# A two-helix minibinder against ribosomal protein uL10

The starting design was a 66-residue minibinder with two helices joined by a loop, lying against large ribosomal subunit protein uL10 from Alphaproteobacteria.

Target: MALTREQKGDQVAWISTVLNDNEVLVVIENKGLSVAQVSDLRSKLREVGAGMKVVKNRLAKIALAKVDGGNDVAPLFVGPTFIGYSEDPVTAPKVLVEWAKKSDKVEIRGGLMAGTALNADGITNLSKMPSREEIIAQIAGSLTAPAANISGAIGAPAANLAACVKTIAEKEDA

Starting design: GGGRRRRRRRRRRRRIIMMMMRRTRRLIRMLERMQRNSEGYSDDERQNIAMALFQARRILRILQEM

Computed backbone of the complex, before any changes:
Amino acid sequence: MALTREQKGDQVAWISTVLNDNEVLVVIENKGLSVAQVSDLRSKLREVGAGMKVVKNRLAKIALAKVDGGNDVAPLFVGPTFIGYSEDPVTAPKVLVEWAKKSDKVEIRGGLMAGTALNADGITNLSKMPSREEIIAQIAGSLTAPAANISGAIGAPAANLAACVKTIAEKEDA
Amino acid sequence: GGGRRRRRRRRRRRRIIMMMMRRTRRLIRMLERMQRNSEGYSDDERQNIAMALFQARRILRILQEM
């Protein structure tokens, strides 16, 4: 359906607001979701304070051109897509990754996290990281128990990070 | 009494938080160095550094609020 010039401007402005107000944006391919499936996914996202929206790909790219890392994400907006977003960077990824495990009607393509473009594996890794509430609980638990493990609060990226640290050390020794 | 024990627990808690903040700041500095020296890294490795750095900064902010 064609949008008027004013409606296009409103959608670009709305997408820009989402990009500014949220820490993560996930790009998802719609591979044939039913109305019931869309309602279910939207409800699950809403339960945790996240959201989703179908956007015109061209208008999303216009909004993305104005933010850090947006041009690296813009190529993901091809064909039938929608976005998921949340203020907490792991909240929307957790719901979307889990939902996508149960359905072949969506495919996570990647996303944008605070100016950094992530591929599909990056979104999966982000979904494994603890939420803000979980981090606060881990810190509170450490205050009542010996020895804190900051590495554990980083989550899944810590294993990949160990490889990166080793690579740097080997280069500097050479 | 209870007041002395409560003050001792508060001091220990503050020491632990400050220790966590120092460790987190050290990690952030290492990750920033890795990011600056990332020309030889794959796109996946640069992504992992960026994700770790983002999370470490987030943890530091939470610790600072406590």
């Amino acid at each position: 359906m064609a949008l008027t010039r004013e409606q296009k401007g409103d959608q670009v402005a709305w997408i820009s607001t989402v990009l500014n107000d949220n820490e993560v944006l996930v790009v998802i391919e719609n591979k044939g979701l039913s109305v019931a499936q869309v309602s279910d996914l939207r409800s699950k996202l809403r339960e945790v304070g996240a959201g989703m929206k179908v956007v015109k790909n061209r208008l999303a790219k216009i909004a993305l051109a104005k933010v850090d890392g947006g041009n690296d994400v813009a190529p993901l907006f091809v064909g039938p897509t929608f976005i998921g977003y949340s203020e907490d960077p792991v909240t929307a990824p957790k719901v979307l990754v889990e939902w996508a495990k149960k359905s072949d009607k969506v495919e996570i393509r990647g996303g944008l996290m605070a100016g950094t473009a992530l591929n599909a594996d990056g979104i999966t890794n982000l979904s494994k990281m603890p939420s803000r509430e979980e981090i606060i609980a881990q810190i509170a638990g450490s205050l009542t128990a010996p020895a804190a493990n900051i590495s554990g609060a980083i989550g899944a990226p810590a294993a990949n990070l160990a490889a990166c640290v080793k690579t740097i050390a080997e280069k500097e020794d050479a | 009494g209870g007041g002395r024990r409560r003050r001792r627990r508060r001091r220990r808690r503050r020491r632990i938080i400050m220790m966590m903040m120092r460790r987190t700041r050290r990690l952030i500095r290492m990750l920033e160095r890795m990011q600056r020296n990332s020309e030889g890294y794959s796109d996946d490795e640069r992504q992992n550094i960026a994700m770790a750095l983002f999370q470490a900064r987030r943890i530091l902010r939470i610790l600072q609020e406590m």

The binder's first helix touched the target at Leu143, Leu161, Val165 and Ile168. Its second made most of the contacts, running from the target's Asn119, past Met113 and Pro89, to Arg132, Ile135 and Ile139. Below, residues numbered above 66 are the target's, and the rest are the binder's unless marked.

All structures and binding outcomes here were computed, and none was tested by experiment.

## Across both helices

The first candidate was Arg12Met + Arg13His + Tyr41Lys + Gln55Glu. Arg12 had no steady partner, Arg13 touched Leu143, Tyr41 touched Ile168, and Gln55 lay against Met129 and Ile154 while hydrogen bonding to the Ala153 backbone. In their presence, predicted binding appeared greatly diminished. No reliable pose emerged. Glutamate cannot donate a hydrogen bond as glutamine does, which may have contributed.

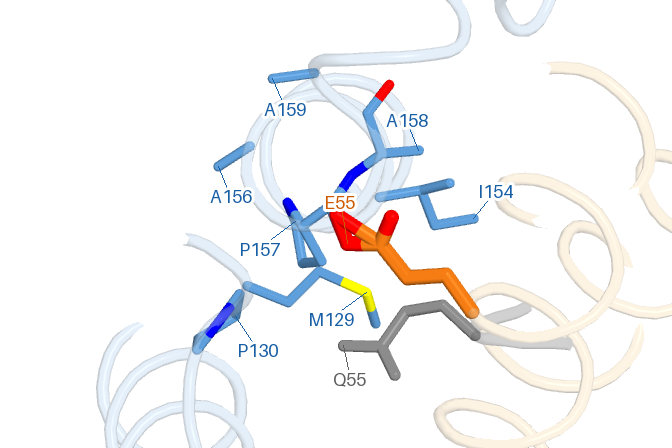
Gln55Glu near Met129, Ile154 and Pro157, with the old side chain gray, the new one orange and target residues blue. Here and below, any dashes link polar atoms that lie close in one sampled model; some don't hold up in repeat predictions, and the text doesn't count them.

Met34Phe + Asp44Ile + Asn48Ala + Ala50Gly came next. Met34 rested on Leu161, Val165 and Ile168, Asp44 hydrogen bonded to Asn119, Asn48 touched Asn160, and Ala50 touched Thr116. This form was predicted to grip the target far less tightly. Its placement was uncertain, leaving the cause open, though glycine tends to destabilize a helix.

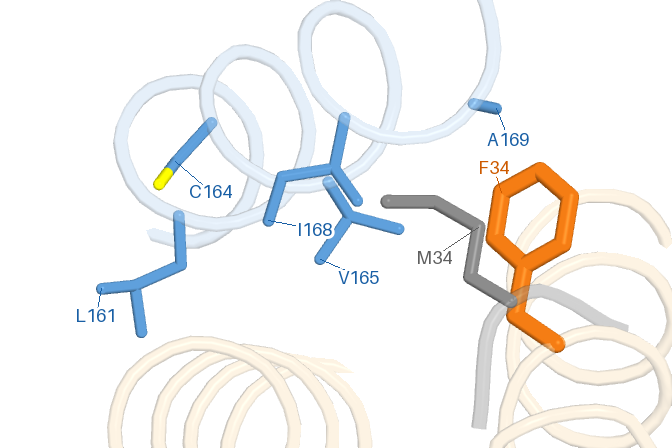
Met34Phe beside Leu161, Val165 and Ile168.

Arg12Gln + Ile16Phe + Arg58Gln + Ile62Leu altered the unpartnered Arg12, Ile16 on Leu143, and Ile62 on Arg132 and Ile135. Arg58 had a salt bridge to Asp88, a contact with Pro89 and a hydrogen bond to the Pro130 backbone. The set made for a much worse predicted binder. With no dependable pose, no single mutation could be blamed.

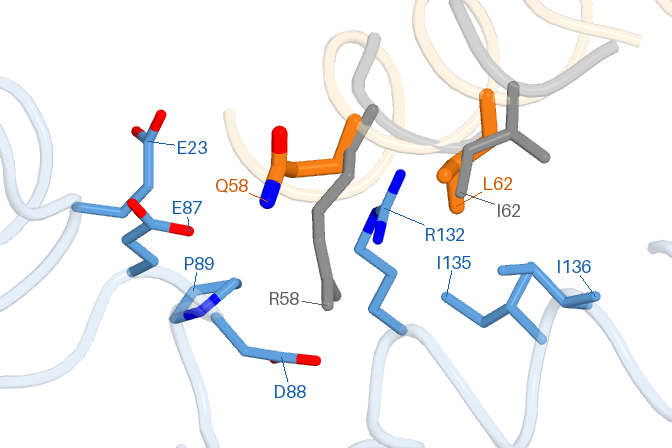
Arg58Gln and Ile62Leu near Asp88, Pro89, Arg132 and Ile135.

## The middle of the second helix

In Met51Ile + Ala56Arg, the methionine had sat among Met113, Leu118, Gly122, Asn125 and Leu126, while the alanine had no regular contact. With this pair, the modelled association seemed to improve, and it became the current lead. Ile51 kept Met113, Leu118 and Gly122 and reached Met129, and Arg56 hydrogen bonded to the Ile154 backbone. A compact, branched side chain may have suited that greasy pocket, but the new hydrogen bond could also explain the gain.

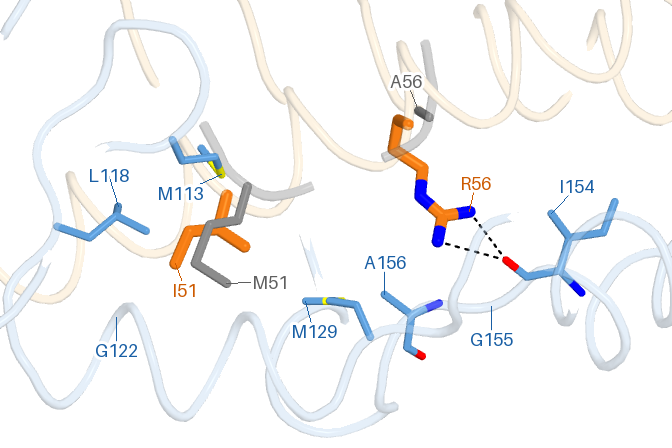
Met51Ile and Ala56Arg with Met113, Leu118, Met129 and Ile154.

Leu27Ile + Ala52Leu changed a leucine with no lasting contact and an alanine that grazed Cys164. The predicted outcome was no real change in binding, so the lead stayed. Leu52 reached Leu161 and Val165, but Leu31 and Met34 left Cys164, perhaps offsetting the added packing.

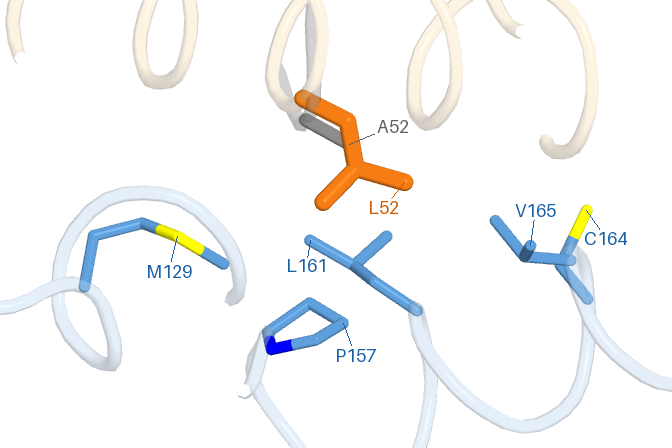
Ala52Leu facing Leu161, Cys164 and Val165.

## The ends of the second helix and their neighbors

Arg12His + Met20Leu + Glu65Trp + Met66Phe followed. In the lead, Arg12 hydrogen bonded to the Leu143 backbone, Met20 contacted Ile139, Ile150 and Ile154, Glu65 paired with Arg132, and Met66 touched Ile139. Computed binding appeared unaffected, and the lead was kept. The hydrogen bond and salt bridge vanished and Leu20 made only glancing contacts, while Phe66 covered Ile139 and Leu143. Either the lost contacts mattered little or the phenylalanine compensated.

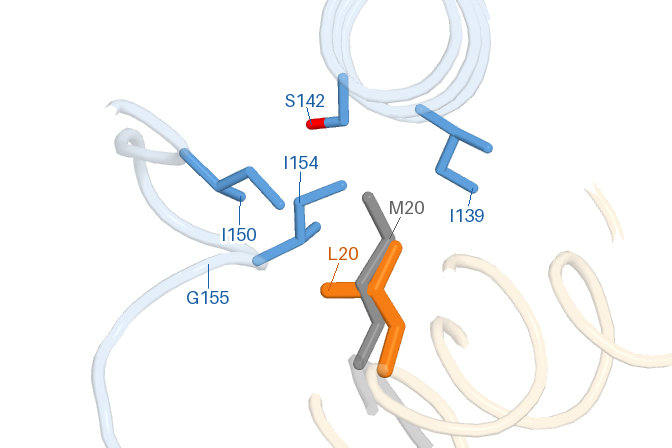
Met20Leu near Ile139, Ile150 and Ile154.

Asp44His + Arg58Asp replaced the partners of Asn119 and Asp88, respectively. This form was expected to grip much less tightly. His44 found no stable contact. Asp58 formed a salt bridge with Arg132 but lost Asp88, Pro89 and Pro130, and Arg61 now lay near the like-charged Arg132. A short, charged side chain probably covered this partly nonpolar patch poorly.

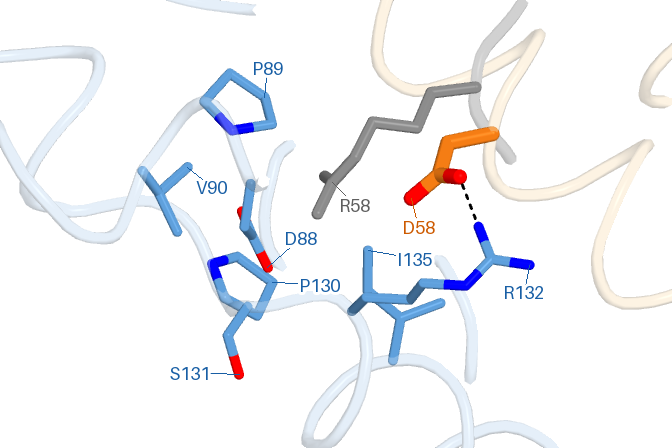
Arg58Asp among Asp88, Pro89, Pro130 and Arg132.

Asn48Val + Ile62Ala changed an asparagine that skimmed Asn125 and Cys164 and an isoleucine resting on Arg132 and Ile135. The pair made for a far worse predicted binder. Val48 only brushed the helix around Leu161, Ala62 scarcely reached Ile135 and Ile139, and Arg56 lost its hydrogen bond. Alanine was plausibly too small to fill the isoleucine's space.

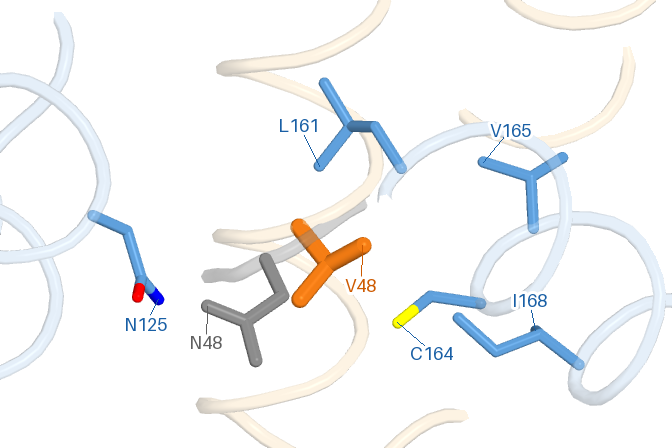
Asn48Val between Asn125 and the helix bearing Leu161 and Cys164.

The next candidate was Glu45Asp + Ala52Leu + Phe54Met + Arg58Met. Glu45 had no steady partner, Ala52 grazed Cys164, Phe54 covered Pro89, Met113 and Ala114, and Arg58 still held Asp88, Pro89 and Pro130. The predicted association seemed to improve, making this the current lead. Asp45 met Ile168, Leu52 met Leu161, Met54 kept Pro89 and Met113, and Tyr41 gained a hydrogen bond to Glu172. Met58 lay across Pro89, Arg132 and Ile135, suggesting that a long nonpolar chain could stand in for the salt bridge, although the credit belonged to the whole set.

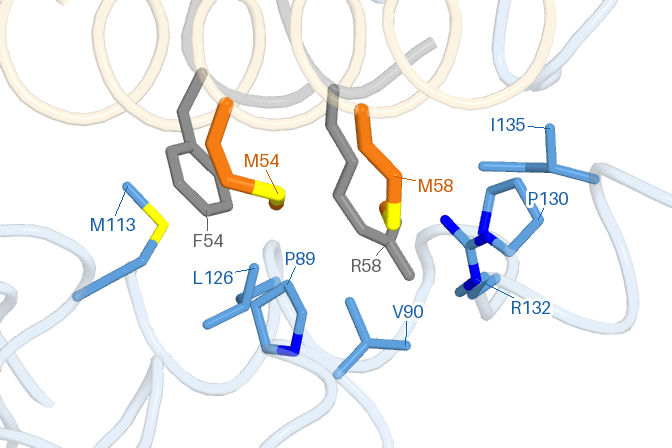
Arg58Met and Phe54Met against Pro89, Met113, Arg132 and Ile135.

## The hydrophobic face

Arg13Gln + Arg23Val + Ile51Tyr + Ile59Phe involved arginines that brushed Leu143 and the Ser151–Gly152 stretch, Ile51 in its pocket, and Ile59 on Ile135. The outcome was a large predicted loss of binding. Tyr51 added a hydrogen bond to the Gly122 backbone and Phe59 reached Ile139 and Ala153, but the binder shifted, breaking the Tyr41–Glu172 bond and pulling Asp45 off Ile168. The rings may have been too bulky for the earlier fit.

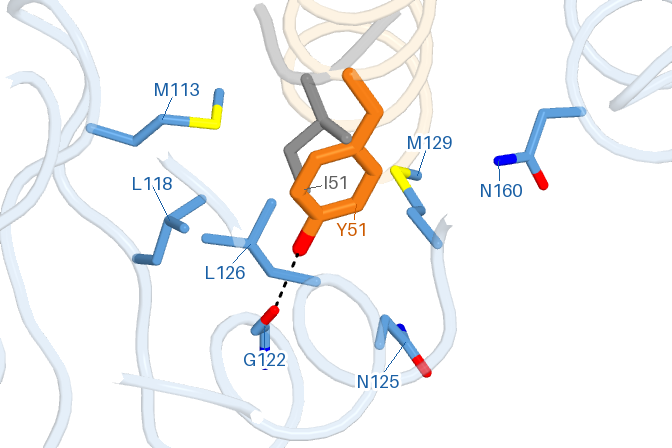
Ile51Tyr among Met113, Leu118, Gly122, Leu126 and Met129.

In Asn48Phe + Leu52Lys + Arg56Ala + Ile62Phe, the old residues had all been engaged: Asn48 hydrogen bonded to Asn125, Leu52 touched Leu161, Arg56 bonded to the Ile154 backbone, and Ile62 nestled against Arg132, Ile135, Ile136 and Ile139. Predicted binding appeared sharply diminished. No trustworthy pose remained, so lost hydrogen bonds, crowding and a charge facing Leu161 were all possible causes.

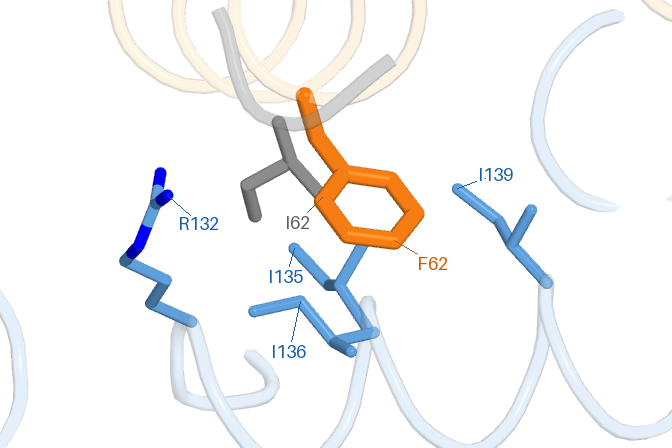
Ile62Phe beside Arg132, Ile135, Ile136 and Ile139.

Leu31Phe + Ile49Leu + Leu52Gln + Leu63Val altered residues touching Val165, Ile168 (lightly), Leu161 and Ile139, respectively. This form was modelled as gripping far less tightly. Phe31 and Leu49 moved onto Leu161, Gln52 only skimmed Pro157 and Ala158, and Val63 nearly lost Ile139. The Tyr41–Glu172 bond also broke. Polar glutamine was probably a poor match for the oily surface that leucine had covered.

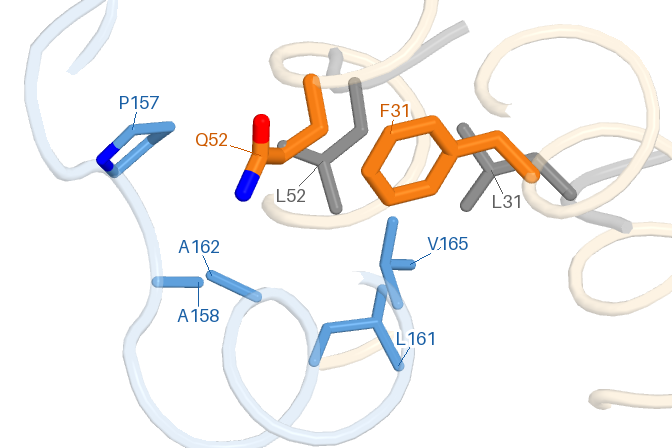
Leu52Gln and Leu31Phe near Pro157, Leu161 and Val165.

Arg23Ala + Gln55Ser shortened an arginine that grazed Ser151 and Gly152 and a glutamine that by now lay against Gly155, hydrogen bonding to its backbone. The pair made for a better predicted binder and became the current lead. Ala23 had no steady contact, and Ser55 settled against Met129. Smaller side chains may have let the surfaces fit more comfortably, though neither mutation was tried alone.

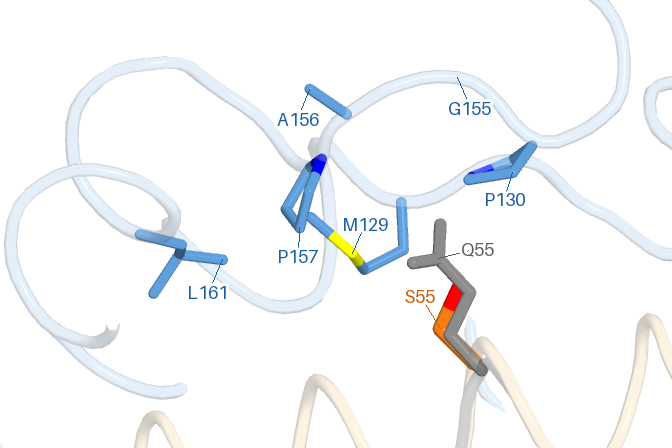
Gln55Ser near Met129, Gly155 and Pro157.

## Around the rim

Arg9Glu + Leu27Ile changed two residues without regular target contacts. The computed association seemed to hold, and the lead stood. Neither replacement engaged the target, which likely explained why even a charge reversal mattered little.

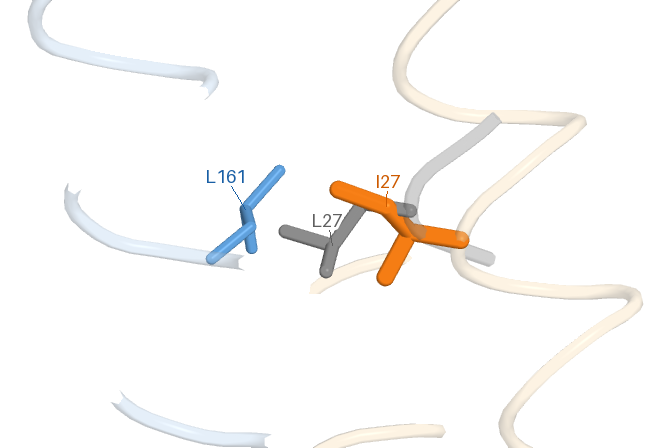
Leu27Ile with the target's Leu161.

Ile16Ala + Asp44Glu replaced an isoleucine on Leu143 and Ile150 and the aspartate bonded to Asn119. The outcome was no real change in predicted binding, and the pair was not adopted. Ala16 kept only faint contacts and Glu44 had no steady partner. Met20 picked up Leu143, possibly covering for the smaller residue.

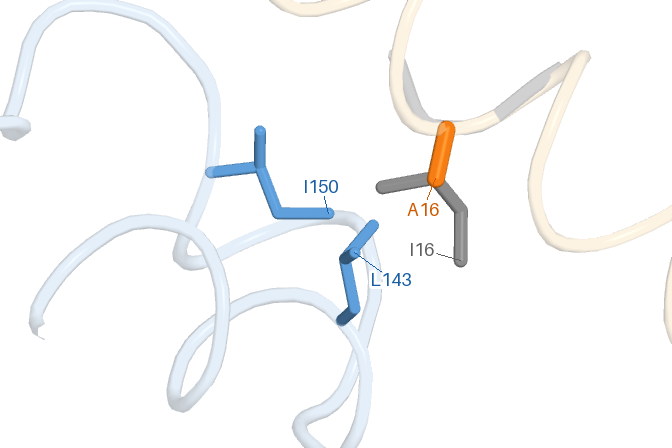
Ile16Ala next to Leu143 and Ile150.

Asp44Gly + Ile59Thr again removed the partner of Asn119, along with an isoleucine on Ile135. In their presence, modelled binding appeared unaffected, leaving the lead in place. Gly44 made no lasting contact, while Thr59 still rested on Ile135, perhaps because threonine shares isoleucine's branched shape.

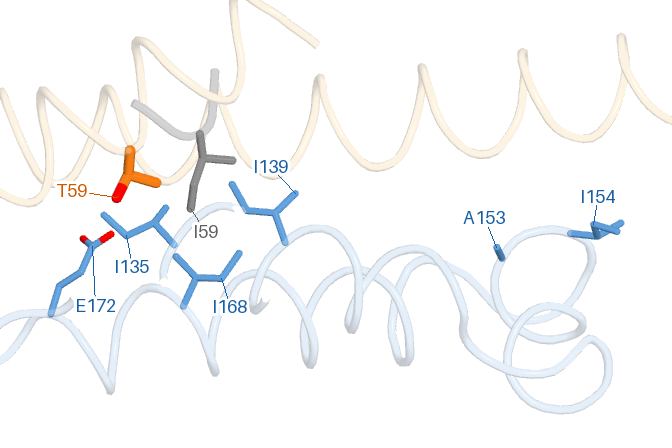
Ile59Thr with Ile135, Ile139 and Ala153.

Asp44Ser + Ile49Val changed the same aspartate and an isoleucine lying on Ile168. This form was predicted to grip about as tightly, and the lead was retained. Ser44 lost Asn119, and Val49 only brushed Ile168. The Asp44 hydrogen bond thus looked dispensable, pointing to Arg58Asp as the likelier problem in the earlier Asp44His + Arg58Asp.

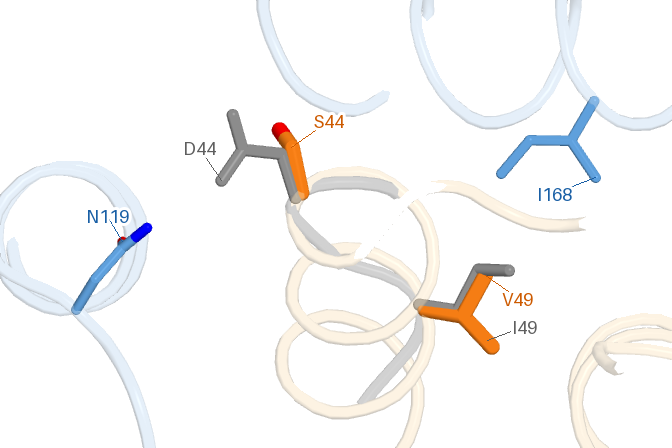
Ile49Val and Asp44Ser near Ile168 and Asn119.

## Between Met113 and Leu161

Asp45Ser + Ile51Leu altered the aspartate against Cys164 and Ile168 and the isoleucine enclosed by Met113, Leu118, Gly122, Leu126 and Met129. The pair made for a much worse predicted binder. Ser45 scarcely reached Ile168, and Leu51 touched Met113, Asn125 and Leu126 but lost Leu118, Gly122 and Met129. The hydrogen bonds from Asp44 and Asn48 disappeared, as did the Ser55–Met129 contact. Leucine and isoleucine are isomers, so the pocket may have been sensitive to branching, though the serine could share the blame.

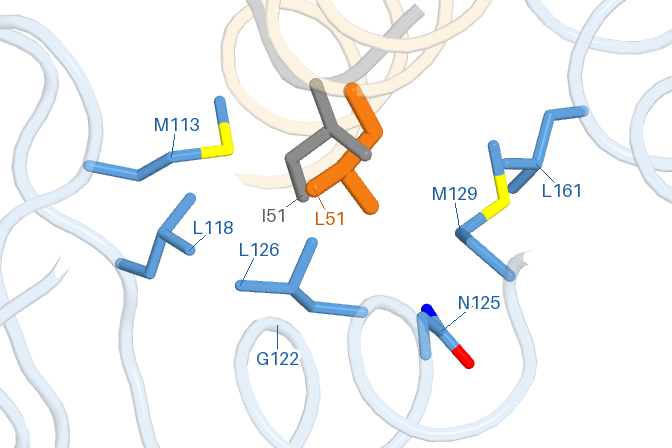
Ile51Leu among Met113, Leu118, Asn125, Leu126 and Met129.

In Leu31Arg + Asn48Glu + Ile49Val + Ala50Leu, Leu31 had grazed Val165, Asn48 had bonded to Asn125 and touched Leu161, Ile49 had rested on Ile168, and Ala50 on Thr116. The predicted association seemed to deteriorate badly, with no reliable pose. Since Ile49Val had been tolerated, new charges near nonpolar surface or extra bulk at position 50 were likelier causes.

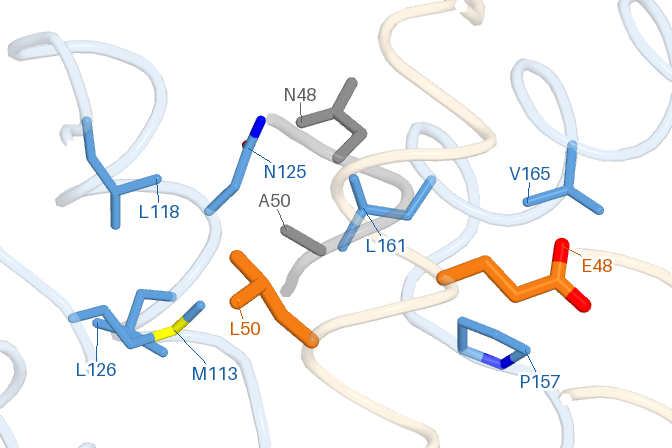
Ala50Leu and Asn48Glu, overlaid on the earlier design's pose, near Met113, Leu118, Asn125 and Leu161.

## The interface as a whole

The best design carried Arg23Ala + Glu45Asp + Met51Ile + Ala52Leu + Phe54Met + Gln55Ser + Ala56Arg + Arg58Met. It was predicted to bind far better than the start, with a confidently modelled interface.

Final design: GGGRRRRRRRRRRRRIIMMMMRATRRLIRMLERMQRNSEGYSDDDRQNIAILLMSRRMILRILQEM

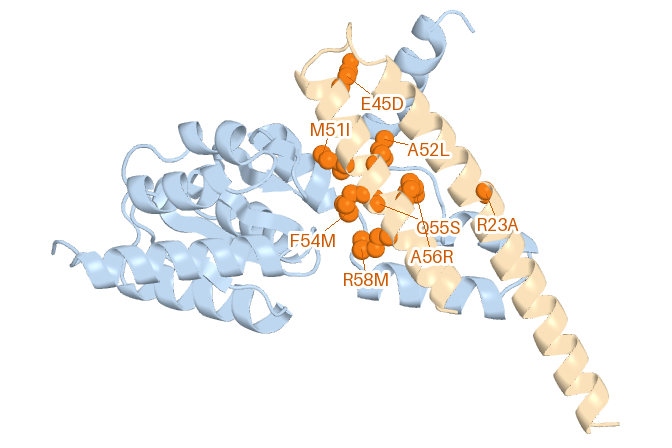
The final complex, with the target pale blue, the binder pale orange and side chains that differ from the start as orange spheres.

Because mutations came in groups, the lessons for single positions remained inferences. The predictions favored a closely fitted, mostly nonpolar second helix: isoleucine at 51 in the Met113–Leu118–Met129 pocket, leucine at 52 against Leu161 and Val165, flexible methionines at 54 and 58 over Pro89, and isoleucine at 62 against Arg132 and Ile135. Around these, they favored small residues at 50 and 55, Asp45 against Ile168, Asn48 bonding to Asn125, and Arg56 reaching the backbone at Ile154 or Gly155. Positions 9, 16, 27, 44 and 65 accepted at least some changes.

The predictions disfavored candidates with aromatic rings at 51, 59 or 62, leucine at 51, glutamine or lysine at 52, glutamine or aspartate at 58, or any tested replacement of Leu31, Asn48, Ala50 or Ile62. Overall, they favored side chains shaped to the target's hydrophobic patches over added bulk or charge.